# Reading the interface of a helical minibinder

The starting design is a 67-residue minibinder with three helices. It lays its third helix across the target, the Activator of Hsp90 ATPase homologue 1/2-like C-terminal domain-containing protein, and the other two add supporting contacts.

Starting binder: SFVEEQLEILDILLEKLKDYASKDVVSQAADLINEIKSMYKNGEDPKDVEEEGILLILQMVKFLESQ

Target: MSTQALPDIRKTILVHAPLQKVWEAVSTPEGLAAWFMPGNLQPVAGHEFILEAGPFGQSPCKVLEVEPEKRLSFAWGKDWTLTFELVQQGDQVEFTLIHSGWTAEQLTEFGEPHELVRGRMDGGWSGIVKKLSAFLEG

In silico complex, binder last:
Amino acid sequence: MSTQALPDIRKTILVHAPLQKVWEAVSTPEGLAAWFMPGNLQPVAGHEFILEAGPFGQSPCKVLEVEPEKRLSFAWGKDWTLTFELVQQGDQVEFTLIHSGWTAEQLTEFGEPHELVRGRMDGGWSGIVKKLSAFLEG
Amino acid sequence: SFVEEQLEILDILLEKLKDYASKDVVSQAADLINEIKSMYKNGEDPKDVEEEGILLILQMVKFLESQ
């Protein structure tokens, strides 16, 4: 059975907030807890941290890339990577969330549910990034 | 609907969870799923329901992957 990469999920929004505030929201424990998941993220390449997954325990992560106020990426478990990109756009910040690491093995292991799950994550990520916007603009 | 399909996925993941997780974890996952179903039944905005559902899906998938 060959392992085939599946397309990344990408969500882009415009946030009416200062770049530094958007960066803090996506690169600190307090920020992540407000819109995504509690954890102990530090914006330092190689930093190992966890995301708190409620009754499912802790999900291990590792920071991969850090460009302050521009880009942060971290490995989320074995296969997935989340990437946050920030681009100043006048008085707004263009925020992009990228969820990568989708493979046929994940879909085959869970069958039809993984294919539906990936499709549903695209819509679900739209809701999650709106929480970021609400947190920063409220 | 997208929400109804998401709820079906949550039920499928819950059944798979029973093979790997303690009864306590399964019970808590079922409670969380029931909370999302209640949001849907009460006519909450579909986007709000989908947001809560996707976070739970992500958590369950990562747990199952680690087993």

On binder helix 3, I54, L55 and L58 meet a hydrophobic surface that includes target F36, W76, W80, M121, W125 and I128. Helix 1 reaches target F110, V117 and R120, while helix 2 rests against target P55 and F56.

All structures and outcomes here are computed, and none has been checked by experiment. Each design is made from the best one so far, the incumbent, and compared with it. Mutations always refer to the binder.

## 1. E51->A

Binder E51, on helix 3, forms a salt bridge with target K131. Could E51->A give the binder a tighter hold?

Yes, the predicted hold is far tighter, and this design becomes the incumbent. A51 sits against target G127, I128 and K131, while binder E52 takes over the salt bridge. A methyl group probably lets the helices approach closely where the target's glycine offers no side chain.

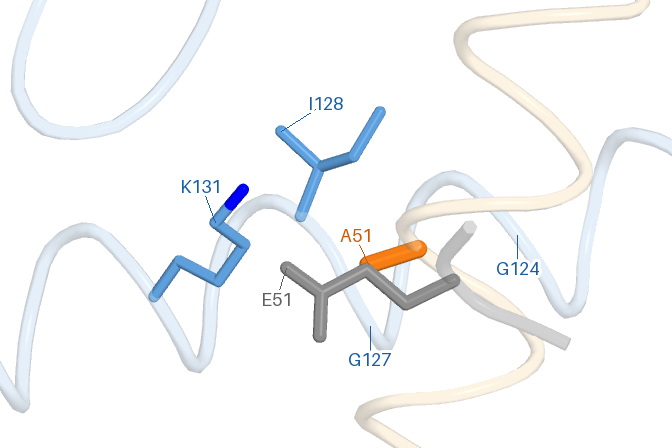
E51->A beside target G127, I128 and K131, with the old side chain gray, the new one orange and target residues blue. Only one of the repeated predictions is pictured each time, with dashes for its possible hydrogen bonds; the text goes by what most predictions agree on, which may be fewer bonds.

## 2. A51->L

Binder A51 now touches target G127, I128 and K131. Does A51->L help or harm binding?

It harms predicted binding greatly, so alanine stays. Leucine keeps target I128 and K131 but loses G127. The binder's E52 salt bridge also disappears, as does the contact of its L55 with target I128. The larger side chain seems to prop the helices apart.

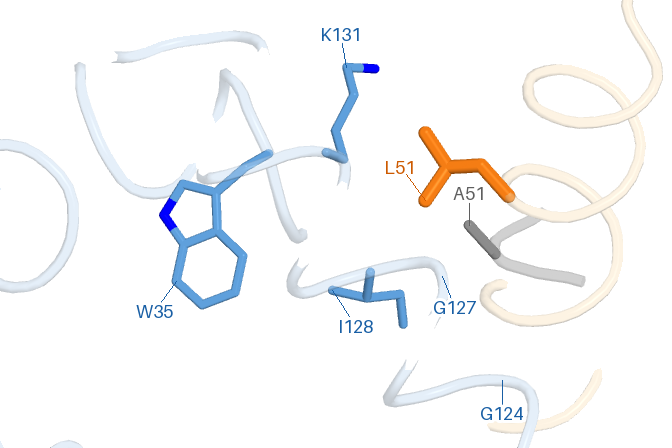
A51->L with target G124, G127, I128 and K131.

## 3. E50->Y

Binder E50, on helix 3, lies against target G123. Suppose someone claims that E50->Y makes a better binder than the incumbent. Would you agree?

The prediction disagrees: it binds far worse and is set aside. Tyrosine touches target G123 and G124 and hydrogen bonds to the R120 backbone, but binder F2 loses contact with G123. The ring may compete for space that helix 1 already uses.

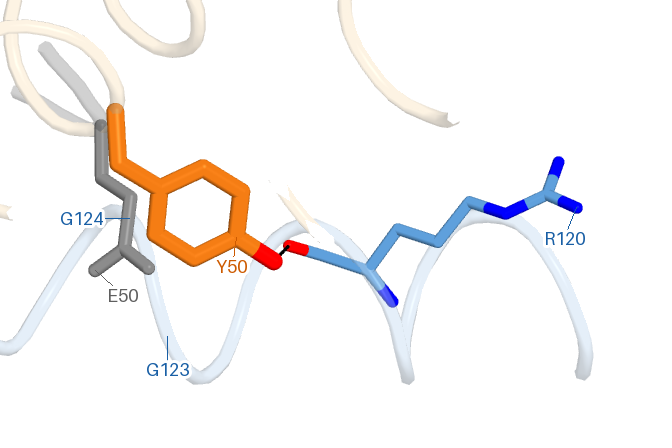
E50->Y with target R120, G123 and G124.

## 4. A51->I/I54->M

Binder A51 meets target G127, I128 and K131, and I54, a turn along helix 3, meets target M121, G124, W125 and I128. Does A51->I/I54->M undermine what the incumbent does well?

Yes, modelled binding is weaker, and neither mutation is kept. Both positions retain their partners, but binder E52 loses its salt bridge, as it did with leucine at 51. Crowding at 51 is a plausible cause, though the two effects cannot be separated.

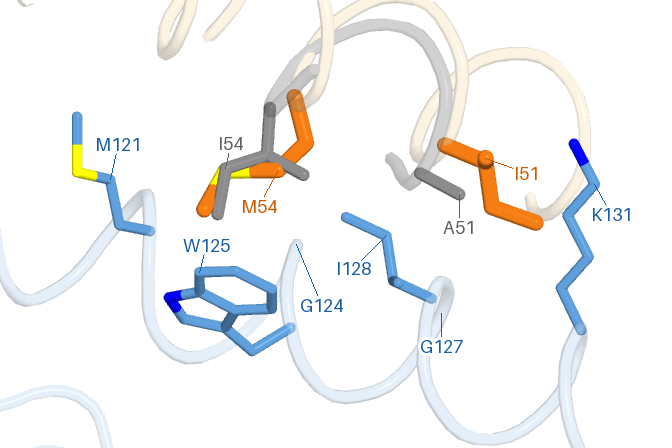
A51->I/I54->M with target M121, G124, W125, G127, I128 and K131.

## 5. Q28->F

Binder Q28, on helix 2, rests on target P55. Is binding diminished in the Q28->F design?

Yes, predicted binding falls sharply, and glutamine remains. The ring reaches target P55 and F56, and P55 gains contact with binder V25 while losing L32. That exchange suggests that helix 2 shifts unfavorably to accommodate the ring.

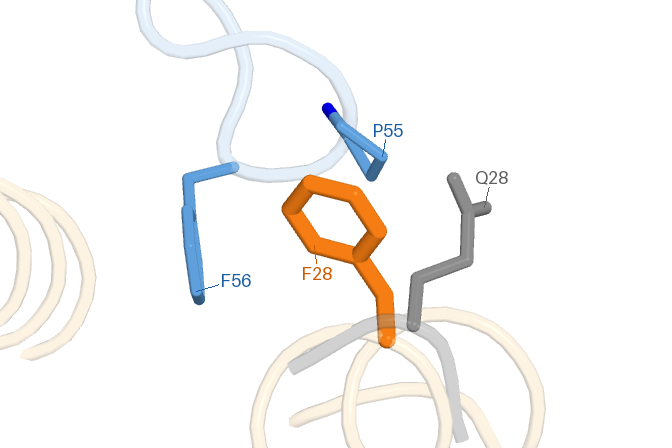
Q28->F with target P55 and F56.

## 6. I54->L

Binder I54 sits among target M121, G124, W125 and I128. Would you expect I54->L to loosen the binder's hold?

No, it tightens the computed hold, and L54 is carried forward. Leucine touches the same residues, so the contacts alone do not explain the gain. Moving the side chain's branch farther from the backbone may give a more comfortable fit.

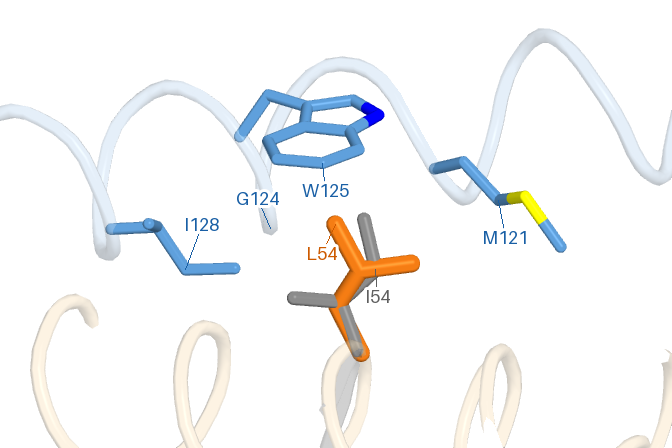
I54->L with target M121, G124, W125 and I128.

## 7. K62->Y

Binder K62, late in helix 3, lies against target W76 and W80 and hydrogen bonds to the W76 backbone. Could K62->Y strengthen the hold?

No, the predicted hold is far looser, so lysine stays. Tyrosine meets target S59, P60 and G77 instead, giving up the tryptophans and the hydrogen bond. Lysine probably suits this site because its flexible carbon chain can follow the rings while its amine reaches the backbone.

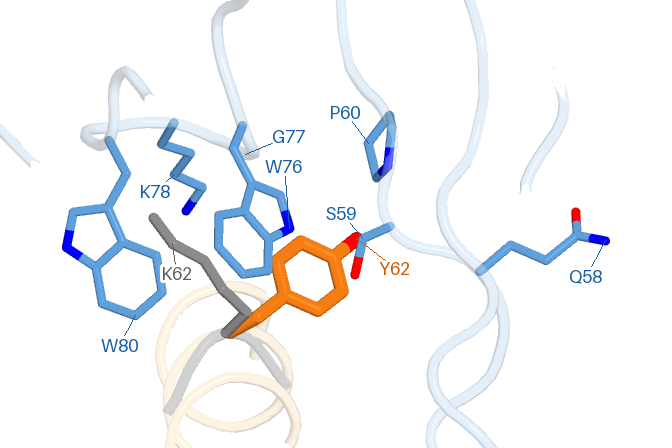
K62->Y with target S59, P60, W76, G77 and W80.

## 8. V61->Y

Binder V61, on helix 3, touches target W80 and F110. Is V61->Y a help or a harm?

Neither, really: predicted binding is about the same, and the incumbent keeps valine. Tyrosine has the same aromatic neighbors. There appears to be room for its ring, but no extra benefit from it.

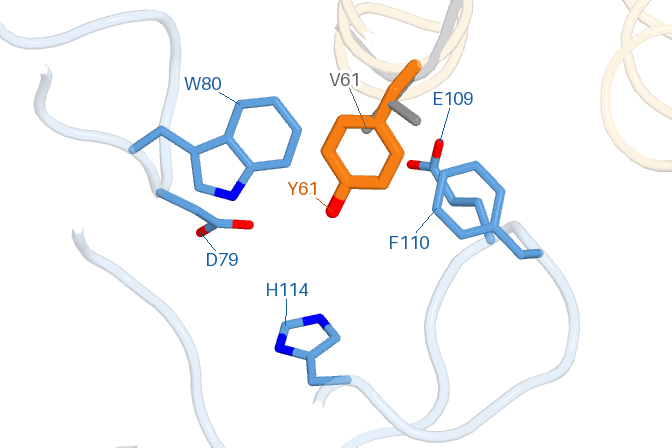
V61->Y with target D79, W80, E109 and F110.

## 9. I9->F

Binder I9, on helix 1, contacts target V117 and R120. Would you agree that I9->F makes a better binder than the incumbent?

The prediction agrees, and F9 joins the incumbent. The ring keeps both partners and adds target L116. Binder F2 also gains target R120, G123 and G124, although I12 and L54 lose some contact. A broader hydrophobic side chain may seat helix 1 more fully along the target helix.

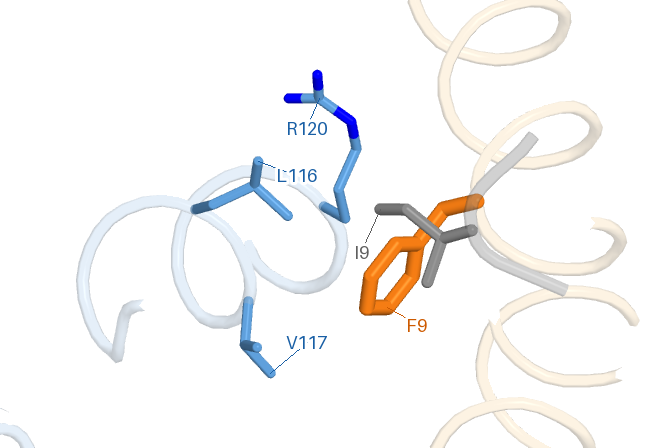
I9->F with target L116, V117 and R120.

## 10. L55->I

Binder L55, in the middle of helix 3, leans on target F36 and I128. Does L55->I undermine the incumbent's binding?

No, it keeps pace in the prediction, though it does not displace the incumbent. Isoleucine retains those partners and adds target M37, while binder F2 loses target G124 and binder V61 loses target M121. The gains and losses may simply offset one another.

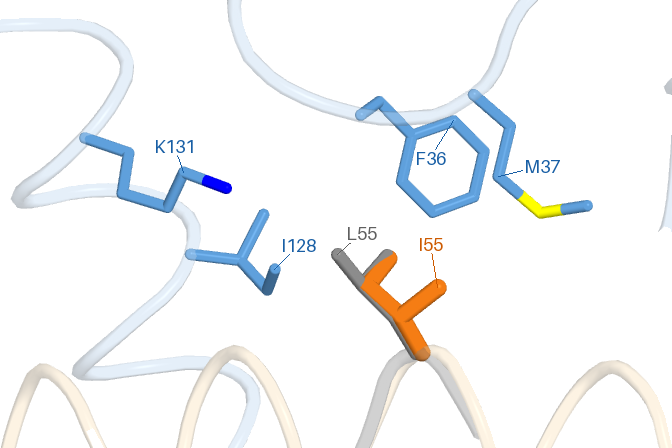
L55->I with target F36, M37 and I128.

## 11. L56->F/K62->E

On helix 3, binder L56 touches target F56, and binder K62 engages target W80 and W76, including the latter's backbone. Is binding diminished by L56->F/K62->E?

Yes, computed binding drops, and the pair is discarded. The new phenylalanine still meets target F56. Glutamate keeps target W80, touches G77 and hydrogen bonds to S59, but leaves W76. Binder E5 also loses its salt bridge to target R120. Losing W76 echoes design 7, although either mutation could be responsible.

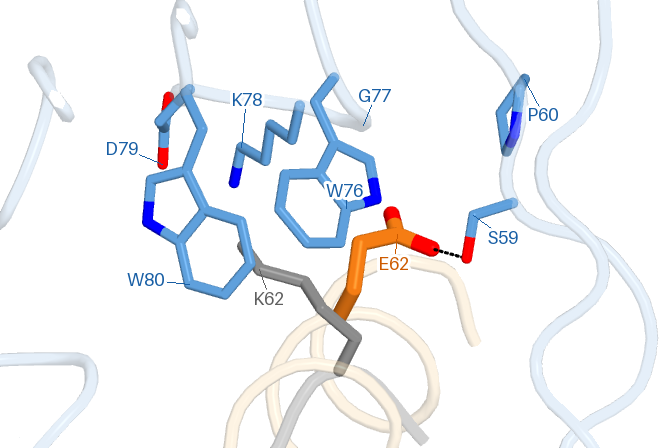
K62->E with target S59, W76, G77 and W80.

## 12. K47->D

Binder K47, early in helix 3, lies against target S126, G127 and K130. Would you expect K47->D to loosen the hold?

No, the modelled hold is essentially unchanged, and K47 is retained. Aspartate forms a salt bridge with target K130 but no longer reaches S126 or G127. Better charge pairing may just compensate for the shorter reach.

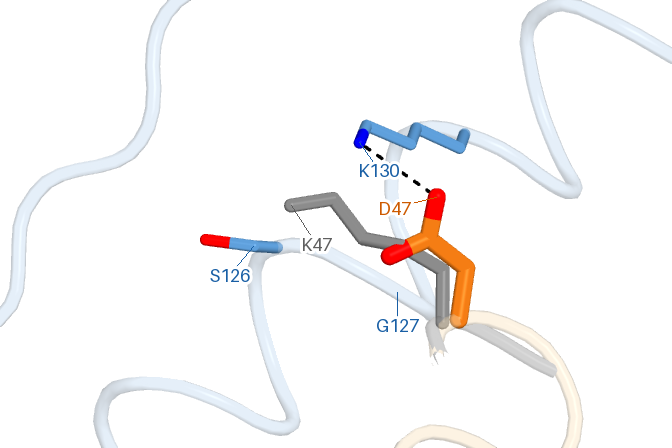
K47->D with target S126, G127 and K130.

## 13. E65->T

Binder E65, near the end of helix 3, touches target K78 and hydrogen bonds to its backbone, but sits near the target's acidic D79 and E109. Could E65->T give a tighter hold?

No, the predicted hold is looser, so glutamate stays. Threonine touches target E109 and F110 and loses K78, while binder Q59 loses target M37. The backbone hydrogen bond may be worth more than relief from charge repulsion.

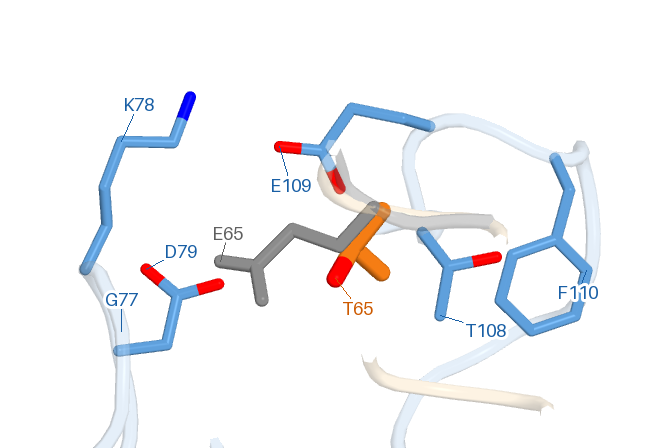
E65->T with target K78, D79, E109 and F110.

## 14. L54->R

Binder L54 nestles against target M121, G124 and W125. Does L54->R help or harm?

It does great harm to predicted binding, and leucine stays. Arginine leaves target M121 and W125, lying along G123, G124 and G127 and hydrogen bonding to the G123 backbone. Binder F2 and E5 lose packing too. A new polar bond apparently cannot repay the loss of hydrophobic contact here.

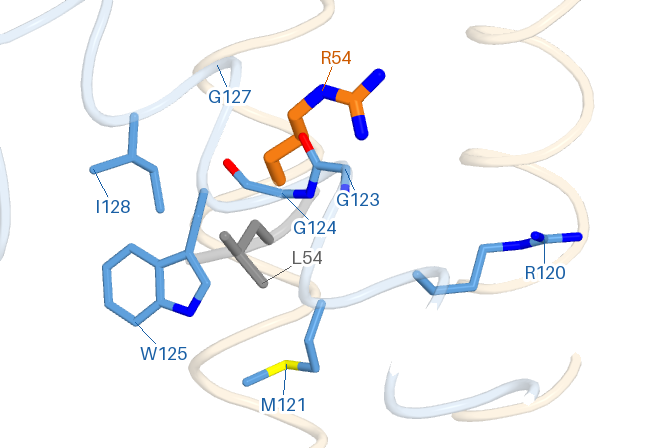
L54->R with target M121, G123, G124, W125 and G127.

## 15. Y20->R/I57->M

Binder Y20, on helix 1, has no consistent contact with the target, while I57, on helix 3, touches target M121. Is it fair to claim that Y20->R/I57->M improves on the incumbent?

Yes, it is predicted to bind better, and both mutations are carried forward. Binder R20 reaches target F110 as binder K16 loses its packing there, and M57 spans target R120 and M121. Methionine's flexible reach or arginine's new contact could contribute, but this design isolates neither.

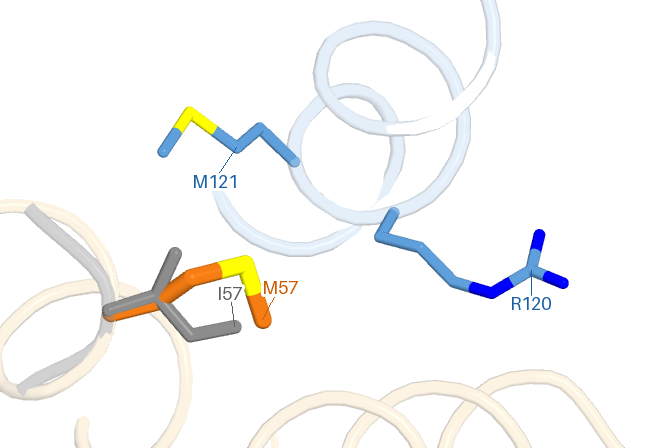
I57->M with target R120 and M121.

## 16. R20->K

Binder R20 now rests on target F110. Does R20->K undermine what the incumbent does well?

No, predicted binding keeps pace, and the incumbent stands. Lysine makes no lasting contact with the target, so arginine's contact seems dispensable. This hints that M57 mattered in the previous design, although removing tyrosine could also have helped.

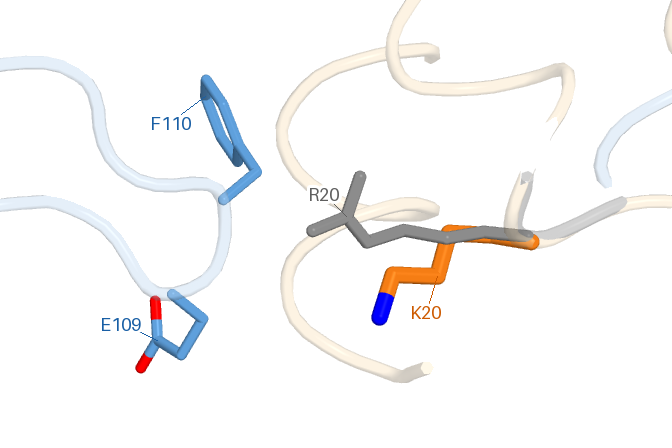
R20->K with target E109 and F110.

## 17. V61->L

In the incumbent, binder V61 touches target W80, F110 and M121. Is binding diminished with V61->L?

Yes, it is diminished in the prediction, so valine remains. Leucine keeps the aromatic partners but trades target M121 for V117. Since the larger tyrosine was tolerated in an earlier incumbent, shape is a likelier explanation than size alone.

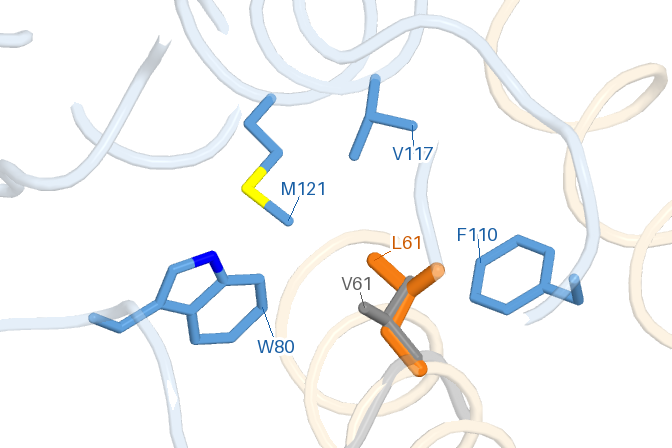
V61->L with target W80, F110, V117 and M121.

## 18. E65->H

Binder E65 touches target K78 and E109 and still hydrogen bonds to the K78 backbone, despite the negative charges nearby. Would you expect E65->H to loosen the hold?

Yes, the computed hold loosens, and glutamate is kept. Histidine touches target F110 instead. Like threonine, it removes the repulsion but forfeits the hydrogen bond, supporting the inference that this bond helps secure the end of helix 3.

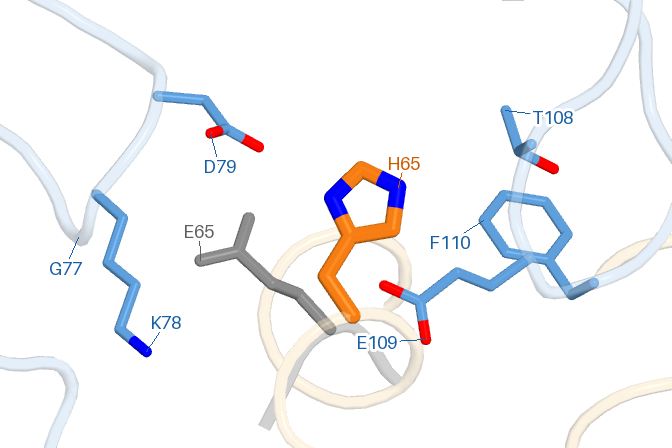
E65->H with target K78, D79, E109 and F110.

## The best design and what the target wants

Design 15 is the best overall. It carries I9->F/Y20->R/E51->A/I54->L/I57->M and is predicted to bind far better than the start, with a confidently modelled interface.

Final binder: SFVEEQLEFLDILLEKLKDRASKDVVSQAADLINEIKSMYKNGEDPKDVEAEGLLLMLQMVKFLESQ

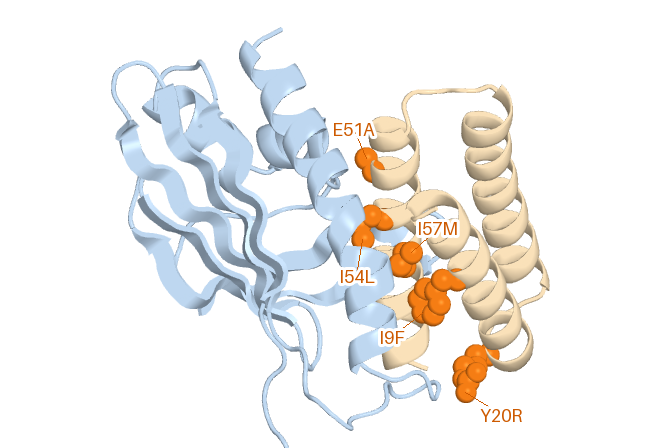
The final complex, with the target pale blue, the binder pale orange and side chains that differ from the start as orange spheres.

The predictions favor a closely fitted hydrophobic face on binder helix 3. Position 51 does best with a small alanine opposite target G127, and position 54 with leucine against target M121 and W125. Binder L55, M57, L58 and V61 complete this face, with isoleucine tolerated at 55 and tyrosine at 61. On helix 1, phenylalanine is favored at 9, against target L116, V117 and R120. All three helices gather around target F56, though most of those contacts were not varied.

Toward the end of helix 3, the predictions favor polar side chains that reach the target's backbone: binder K62 to target W76, and binder E65 to target K78. Peripheral positions are more permissive, accepting arginine or lysine at 20 and lysine or aspartate at 47.

The predictions argue against bulk at 51, arginine at 54, leucine at 61, threonine or histidine at 65, and the aromatic rings tried at 28, 50 and 62. An added contact or hydrogen bond is a poor bargain here if it disturbs the way the helices already sit.